# Minibinder substitutions against a polymer-forming cytoskeletal protein

The target is a polymer-forming cytoskeletal protein from Rhizobiaceae.

Target sequence: MVDLDIKIDGSIAFERDVRFFGTIAGTVTVRRGHSFELLGVVDHDLVVEPGAVAVVHGVVRGALINKGGDVFVSGVVGTVDDWNELKPTQSLSEAKSKMS

Starting binder sequence: SNYEFDIEPAEEEVELDGEEVEGIRFDIEATDENGNVSDYIALHSEKKKKFRLYDEDGNTLMTITYEYLDDELFYIIIELILNHIAQ

Here is the predicted structure of the unmutated complex.
């Protein structure tokens, strides 16, 4: 896991484990076999491939497109689009509420 | 992606945003699994807190700005961006 506090001026696909505190001015794709922990901002969409992991504590201004990965959200996302209904995006607030 | 990277740094004056500043030029060779080689350049200025990647034709591929960046992260960032662009 690498910690990055930088501003990226475009879109990027992560092919390594990243914990991100900065800003990405585009769309982020998380590839199979990798994890992405967001504490910063993604200006457009977050795309999570099957076999990838995403934890969203920060902000995704666009759509969170979950193609079948393991996705957890405590922050803010614009919309959620789950492609595999057997592996839906999980809201940490919603999951906590349902347990209580 | 299955790229091998050879990254050679050189301290020199670099041109960023129309200004010549002291910095680091990275000459980059990316070799794919078939042995095909692509060449890239990255320019870094600590004064400007800026890092910019170019193809061999001089087109800007990506710009990174930062407040603090550990030197070893330069190579991680170069490879991360190039693995994306080479897709």
């Amino acid at each position: 896991m690498v910690d990055l506090d930088i501003k990226i001026d475009g879109s990027i696909a992560f092919e390594r484990d990243v914990r991100f505190f900065g800003t990405i001015a585009g769309t982020v794709t998380v590839r199979r076999g990798h994890s992405f922990e967001l504490l910063g901002v993604v200006d457009h969409d977050l795309v999570v491939e099957p076999g990838a992991v995403a934890v969203v504590h920060g902000v995704v201004r666009g759509a969170l497109i979950n193609k079948g990965g393991d996705v957890f959200v405590s922050g803010v996302v614009g919309t959620v689009d789950d492609w595999n209904e057997l592996k839906p995006t999980q809201s940490l607030s919603e999951a906590k509420s349902k347990m209580s | 992606s299955n790229y091998e990277f050879d990254i050679e740094p050189a301290e020199e004056e670099v041109e960023l945003d129309g200004e010549e500043v002291e910095g680091i030029r990275f000459d980059i060779e990316a070799t794919d699994e078939n042995g095909n080689v692509s060449d890239y350049i990255a320019l870094h200025s600590e004064k400007k807190k800026k890092f910019r990647l170019y193809d061999e034709d001089g087109n800007t591929l990506m710009t990174i700005t930062y407040e603090y960046l550990d030197d070893e992260l330069f190579y991680i960032i170069i490879e991360l961006i190039l693995n994306h662009i080479a897709q």

All structures and binding outcomes here are computed predictions, not measurements.

## Round 1: S1R

What happens when the serine in the binder's N-terminal loop becomes arginine?

Result: Predicted affinity decreases, so the starting design remains the incumbent. Serine and arginine alike only graze target E15, and no salt bridge forms despite the new positive charge. Elsewhere, binder H84 gains packing against target A13. These contacts do not explain the decline.

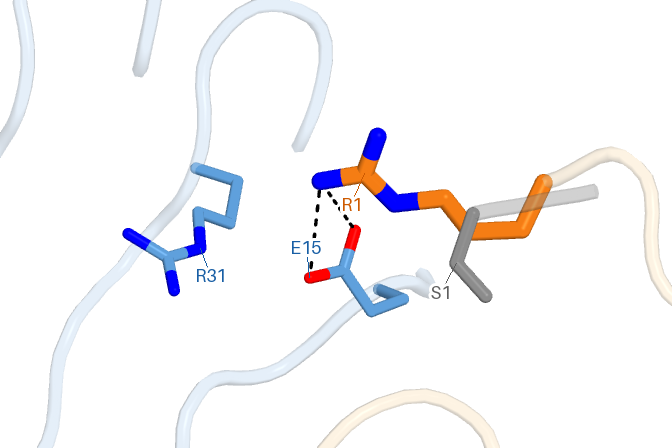
S1R near target E15 and R31, with the old side chain in gray, the new one in orange and target residues in blue. The close-ups each come from a single predicted structure, whose polar contacts are dashed; the description keeps to bonds found in a majority of the models.

## Round 2: Y66K and L73D

How does the binder fare with lysine at loop position 66 and aspartate at position 73 in helix 1?

Result: It is predicted to bind far more weakly, and both substitutions are dropped. Binder Y66 lightly brushes target D5 and I6, as L73 does target V2 and D3, but the variant cannot be placed reliably on the target. New charges may disrupt nonpolar packing at the interface's rim, though neither substitution can be singled out.

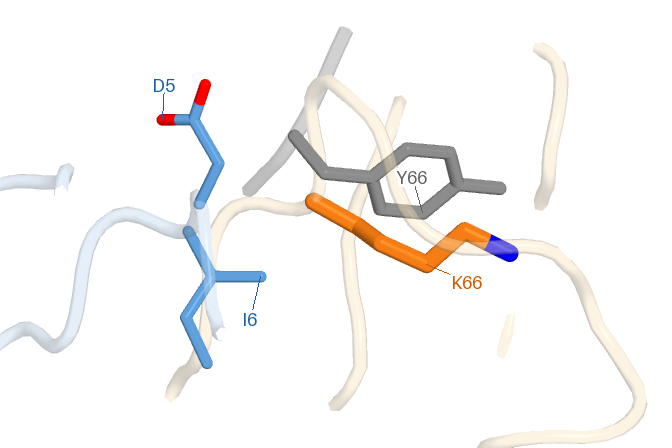
Y66K beside target D5 and I6.

## Round 3: I77V and L80R

What follows when helix 1 takes a smaller valine at 77 and an arginine at 80?

Result: Predicted affinity decreases sharply, and the incumbent stays. Binder I77 rests against target I6, and L80 against target I12, F14 and R16; the variant has no dependable binding arrangement. Arginine plausibly suits neither that hydrophobic patch nor the positive R16, but the shorter valine could also contribute.

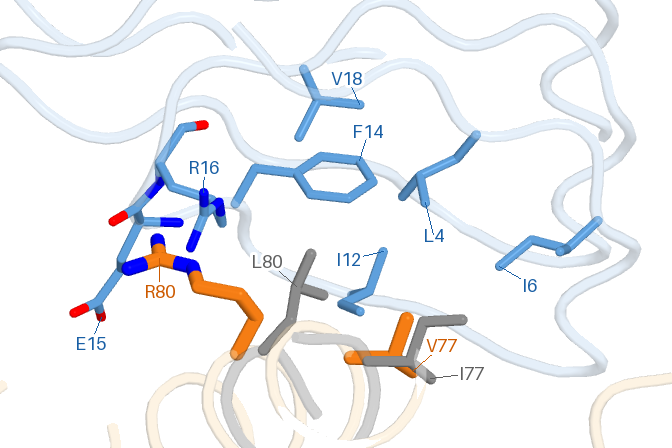
I77V and L80R laid onto the incumbent's pose, with target residues including I6, I12, F14 and R16.

## Round 4: S1A

Does it matter if alanine replaces the binder's first serine?

Result: The variant is inferior by the score and is set aside. Alanine keeps the same marginal contact with target E15, so the interface offers no explanation. Since arginine also does worse, serine's small polar side chain may help the binder's own terminus.

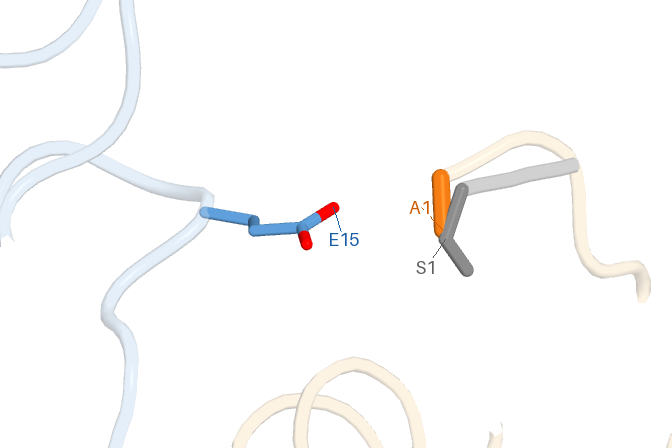
S1A next to target E15.

## Round 5: I64V and T65Y

What is the effect of valine at 64 and tyrosine at 65, neighbours in binder strand 5?

Result: Predicted affinity is about the same, and neither substitution is kept. Binder I64 lies against target I6 and I8, whereas valine reaches only I6. Tyrosine preserves the backbone hydrogen bond from position 65 to target K7 and adds packing on that lysine.

Elsewhere, binder L73 and H84 gain packing on target L4 and A13 respectively, binder Q87 hydrogen-bonds to target R31, and binder T63 loses packing on target D9. The gains and losses may cancel.

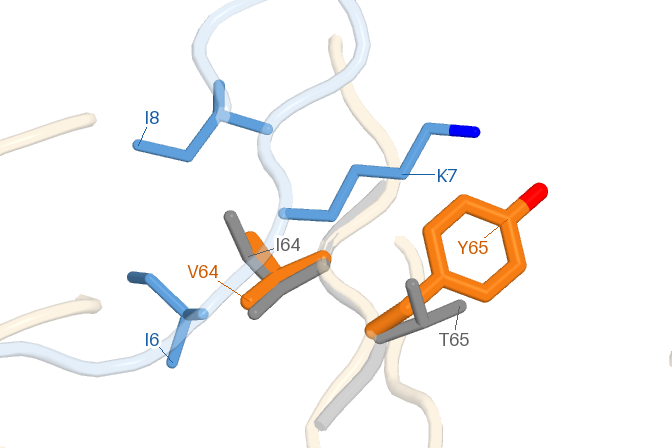
I64V and T65Y alongside target I6, K7 and I8.

## Round 6: L80M

How does methionine compare with leucine at position 80 of the binder's helix?

Result: This variant is predicted to bind much more weakly, so leucine stays. L80 nestles among target I12, F14 and R16, while methionine retains only F14. Binder H84 gains packing on target S11, but binder T63 and I76 lose theirs on target D9 and V2. Hydrophobicity alone seems insufficient: leucine's branched shape probably fills this site better.

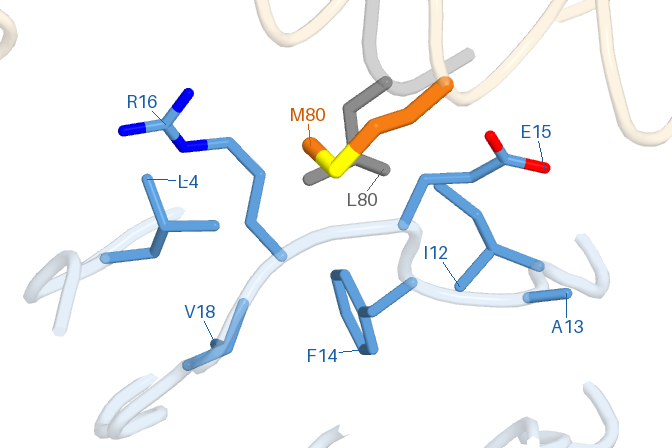
L80M among target residues including I12, F14 and R16.

## Round 7: E20L

What comes of exchanging glutamate for leucine in binder strand 2?

Result: Predicted affinity increases greatly, and the E20L variant becomes the incumbent. Neither residue makes a lasting contact with the target, so the effect appears indirect, perhaps through the binder's fold.

Binder L73 now packs against target I6 and binder I76 against target L4, while binder E79 forms a salt bridge with target R16. Meanwhile, binder I77 loses its packing on target I6, and binder T63 gives up packing and a hydrogen bond to target D9, though their backbones stay paired. A better-seated helix may outweigh those losses.

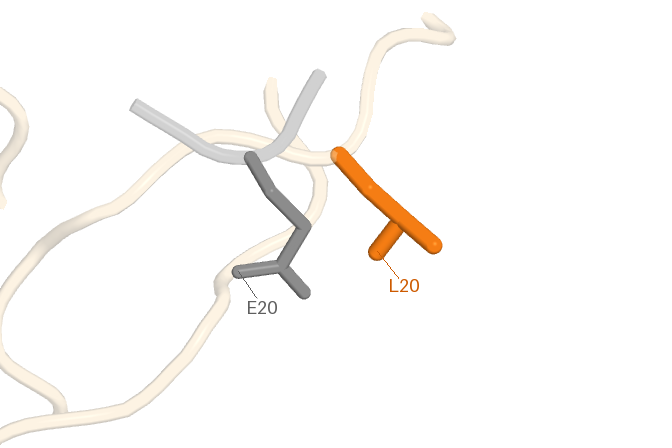
E20L, with no target residue close enough to be drawn.

## Round 8: I76E

With L20 in place, what does glutamate at helix position 76 do?

Result: The design is far inferior by the score and is discarded. Binder I76 covers target V2 and L4, whereas the glutamate variant yields no trustworthy model of the complex. Burying a carboxylate against these nonpolar side chains probably costs hydration with little in return.

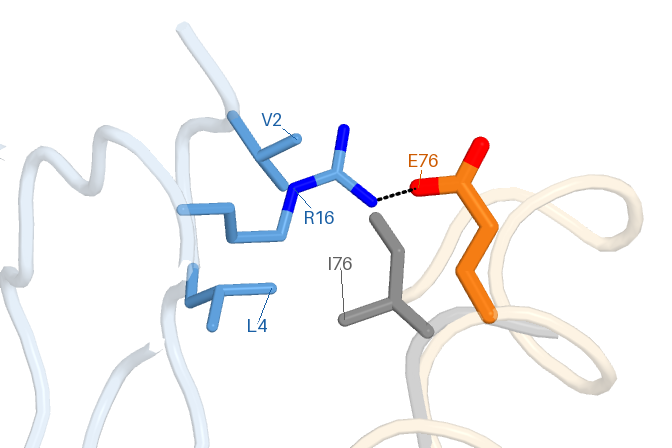
I76E near target V2, L4 and R16.

## Round 9: E15Y and Y68E

How does the binder respond to tyrosine at 15 in strand 1 together with glutamate at loop position 68?

Result: Weaker binding is predicted, and the incumbent holds. Neither position engages the target consistently, before or after. Binder N83 gains a hydrogen bond to the backbone of target A13, so the contacts leave the decline unexplained.

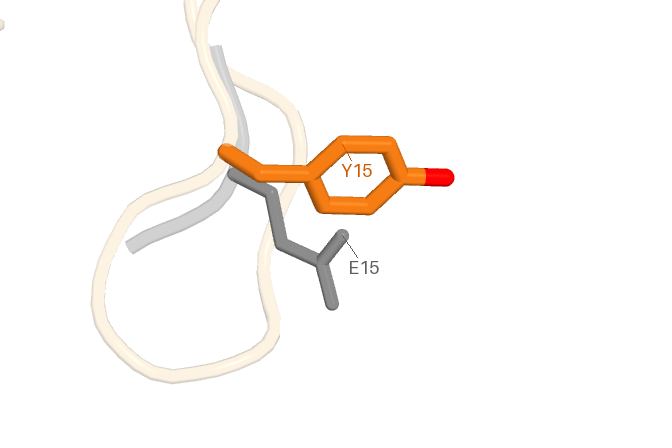
Binder substitution E15Y, with no target residue near enough to show.

## Round 10: L61E and M62L

What happens when binder strand 5 receives glutamate at 61 and leucine at 62?

Result: The variant is predicted to bind more tightly, and both substitutions join E20L in the incumbent. Binder L61 only skims target D9, and glutamate skims D9 and G10. At binder position 62, packing shifts from target I8 to G10. Leucine may fit snugly against this glycine-containing loop, and glutamate may suit a rim position, but their separate effects are unknown.

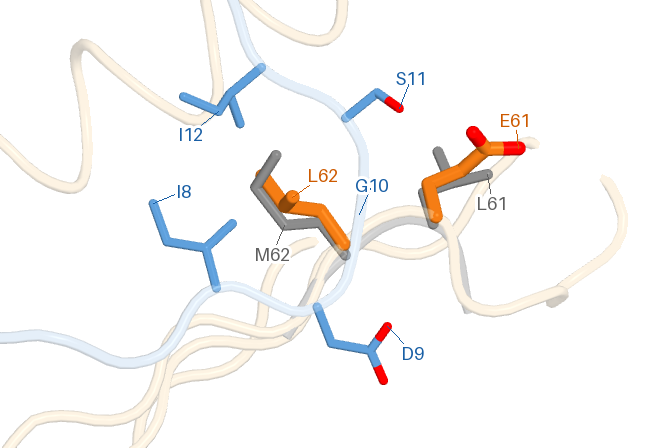
L61E and M62L beside the target stretch from I8 to I12.

## Round 11: Y3W and H84F

How do tryptophan at loop position 3 and phenylalanine at helix position 84 affect the binder?

Result: The score is essentially level, and the incumbent is retained. Binder position 3 has no persistent target contact with either side chain. Binder H84 hydrogen-bonds to the backbone of target S11, while phenylalanine packs against that serine instead, possibly an even trade.

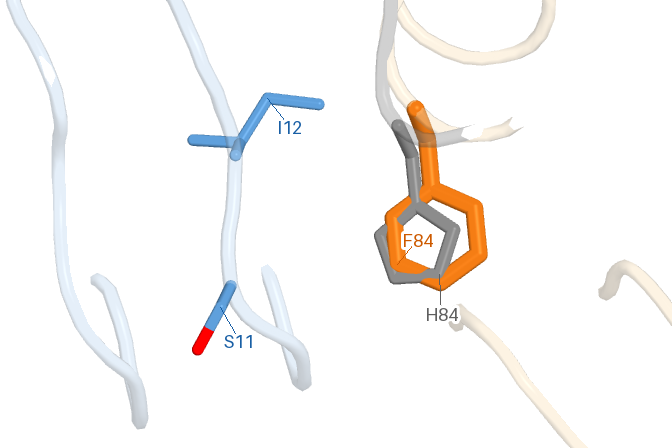
H84F next to target S11 and I12.

## Round 12: E13R and H84K

What if the binder takes arginine at 13 in strand 1 and lysine at 84?

Result: Predicted affinity hardly moves, and neither substitution is carried forward. Neither residue at binder position 13 holds a target contact. Lysine, also a hydrogen-bond donor, preserves histidine's link to the backbone of target S11. Taken with round 11, this suggests that position 84 accepts varied chemistry.

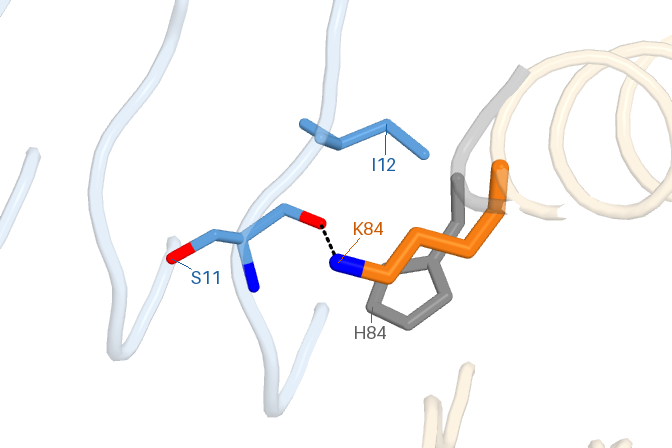
H84K next to target S11 and I12.

## Round 13: T65Y

How does tyrosine at 65 in strand 5 perform without I64V?

Result: The variant is predicted to bind about as tightly as the incumbent, so threonine stays. The backbone hydrogen bond to target K7 persists, and tyrosine's added packing on K7 brings no evident benefit. This position probably contributes mainly through its backbone.

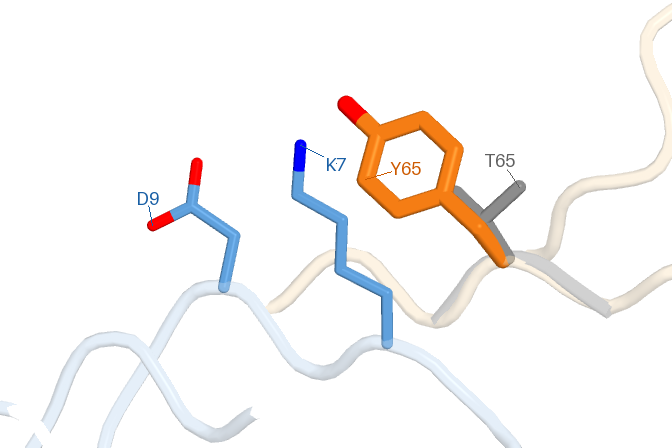
T65Y beside target K7 and D9.

## Round 14: T63V and N83V

What do valines at 63 in strand 5 and 83 in helix 1 do?

Result: By the score the designs are comparable, and the incumbent stands. Binder V63 maintains backbone pairing with target D9, as befits a side chain shaped like threonine. At binder position 83, packing on target A13 replaces a hydrogen bond to its backbone, while contact with target E15 remains. Neither polar side chain appears essential.

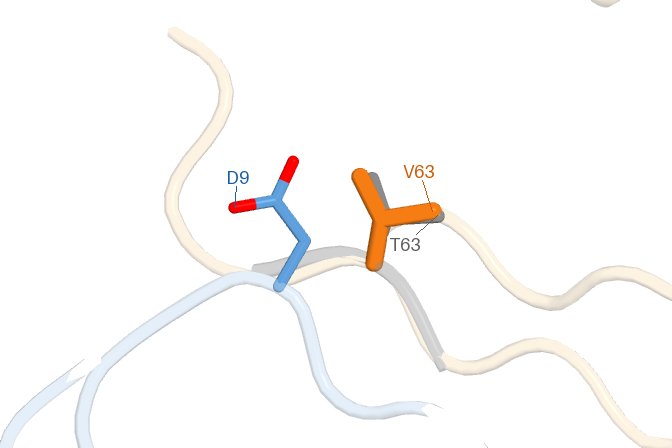
T63V opposite target D9.

## Round 15: E79K

What follows from reversing the charge at helix position 79?

Result: Predicted affinity decreases, and glutamate is kept. Binder E79 lies against target R16 and forms a salt bridge with it, whereas lysine finds no stable partner on the target. Binder I76 gains packing on R16, apparently too little to offset the lost ion pair and possible repulsion between like charges.

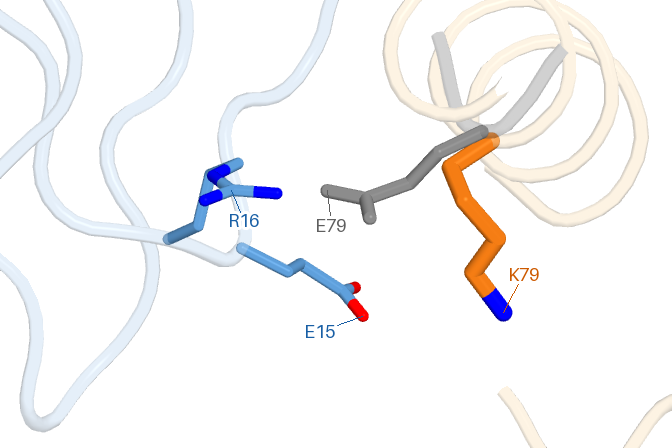
E79K near target E15 and R16.

## Round 16: I64K and Q87R

How does the binder fare with lysine at 64 in strand 5 and arginine at its C-terminus?

Result: Much weaker binding is predicted, and the pair is rejected. In the incumbent, I64 sits against target I6 and I8, and Q87 hydrogen-bonds to the backbone of target S11. The variant's placement is too uncertain to assign contacts. A charge forced against those isoleucines is a likely cause, though Q87R may share responsibility.

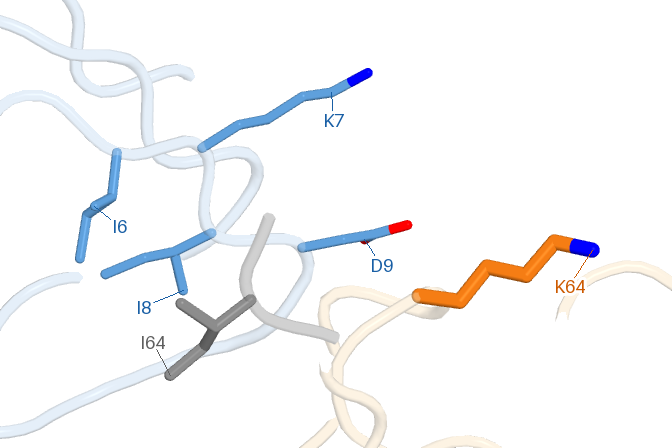
I64K laid onto the incumbent's pose, with target I6, K7, I8 and D9.

## The final design: E20L, L61E and M62L

The best design overall comes from round 10 and is predicted to bind far more tightly than the start, with a confidently modelled interface.

Final sequence: SNYEFDIEPAEEEVELDGELVEGIRFDIEATDENGNVSDYIALHSEKKKKFRLYDEDGNTELTITYEYLDDELFYIIIELILNHIAQ

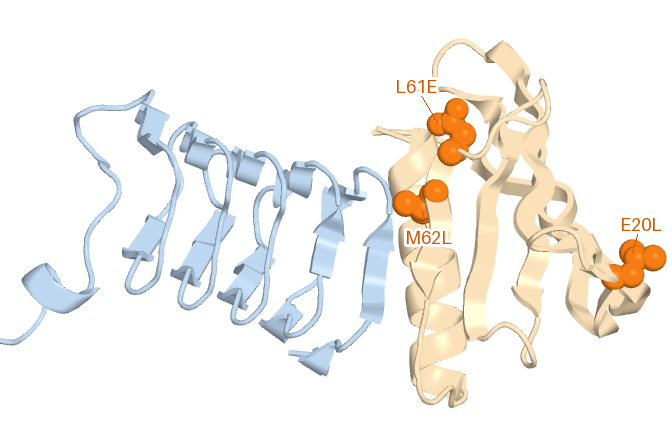
The final complex, with the target pale blue, the binder pale orange and the side chains changed by E20L, L61E and M62L as orange spheres.

## What this target wants from a binder

The predictions favor a binder strand whose backbone pairs with target D9 and K7 through positions 63 and 65, where side chains can vary. They also favor hydrophobic cover: binder I64 on target I6 and I8, binder L73 on target I6, binder I76 on target V2 and L4, and binder L80 on target F14. An acidic residue at binder position 79 complements target R16.

On the binder, leucine is preferred to glutamate at 20, apparently indirectly, and E61 with L62 is favored as a pair. Positions 83 and 84 appear to accept either hydrogen bonding or packing.

The predictions argue against glutamate at 76, lysine at 79, methionine at 80, and arginine or alanine at 1. Charges at binder positions 64, 66, 73 and 80 also look risky, although each is tested only alongside another substitution.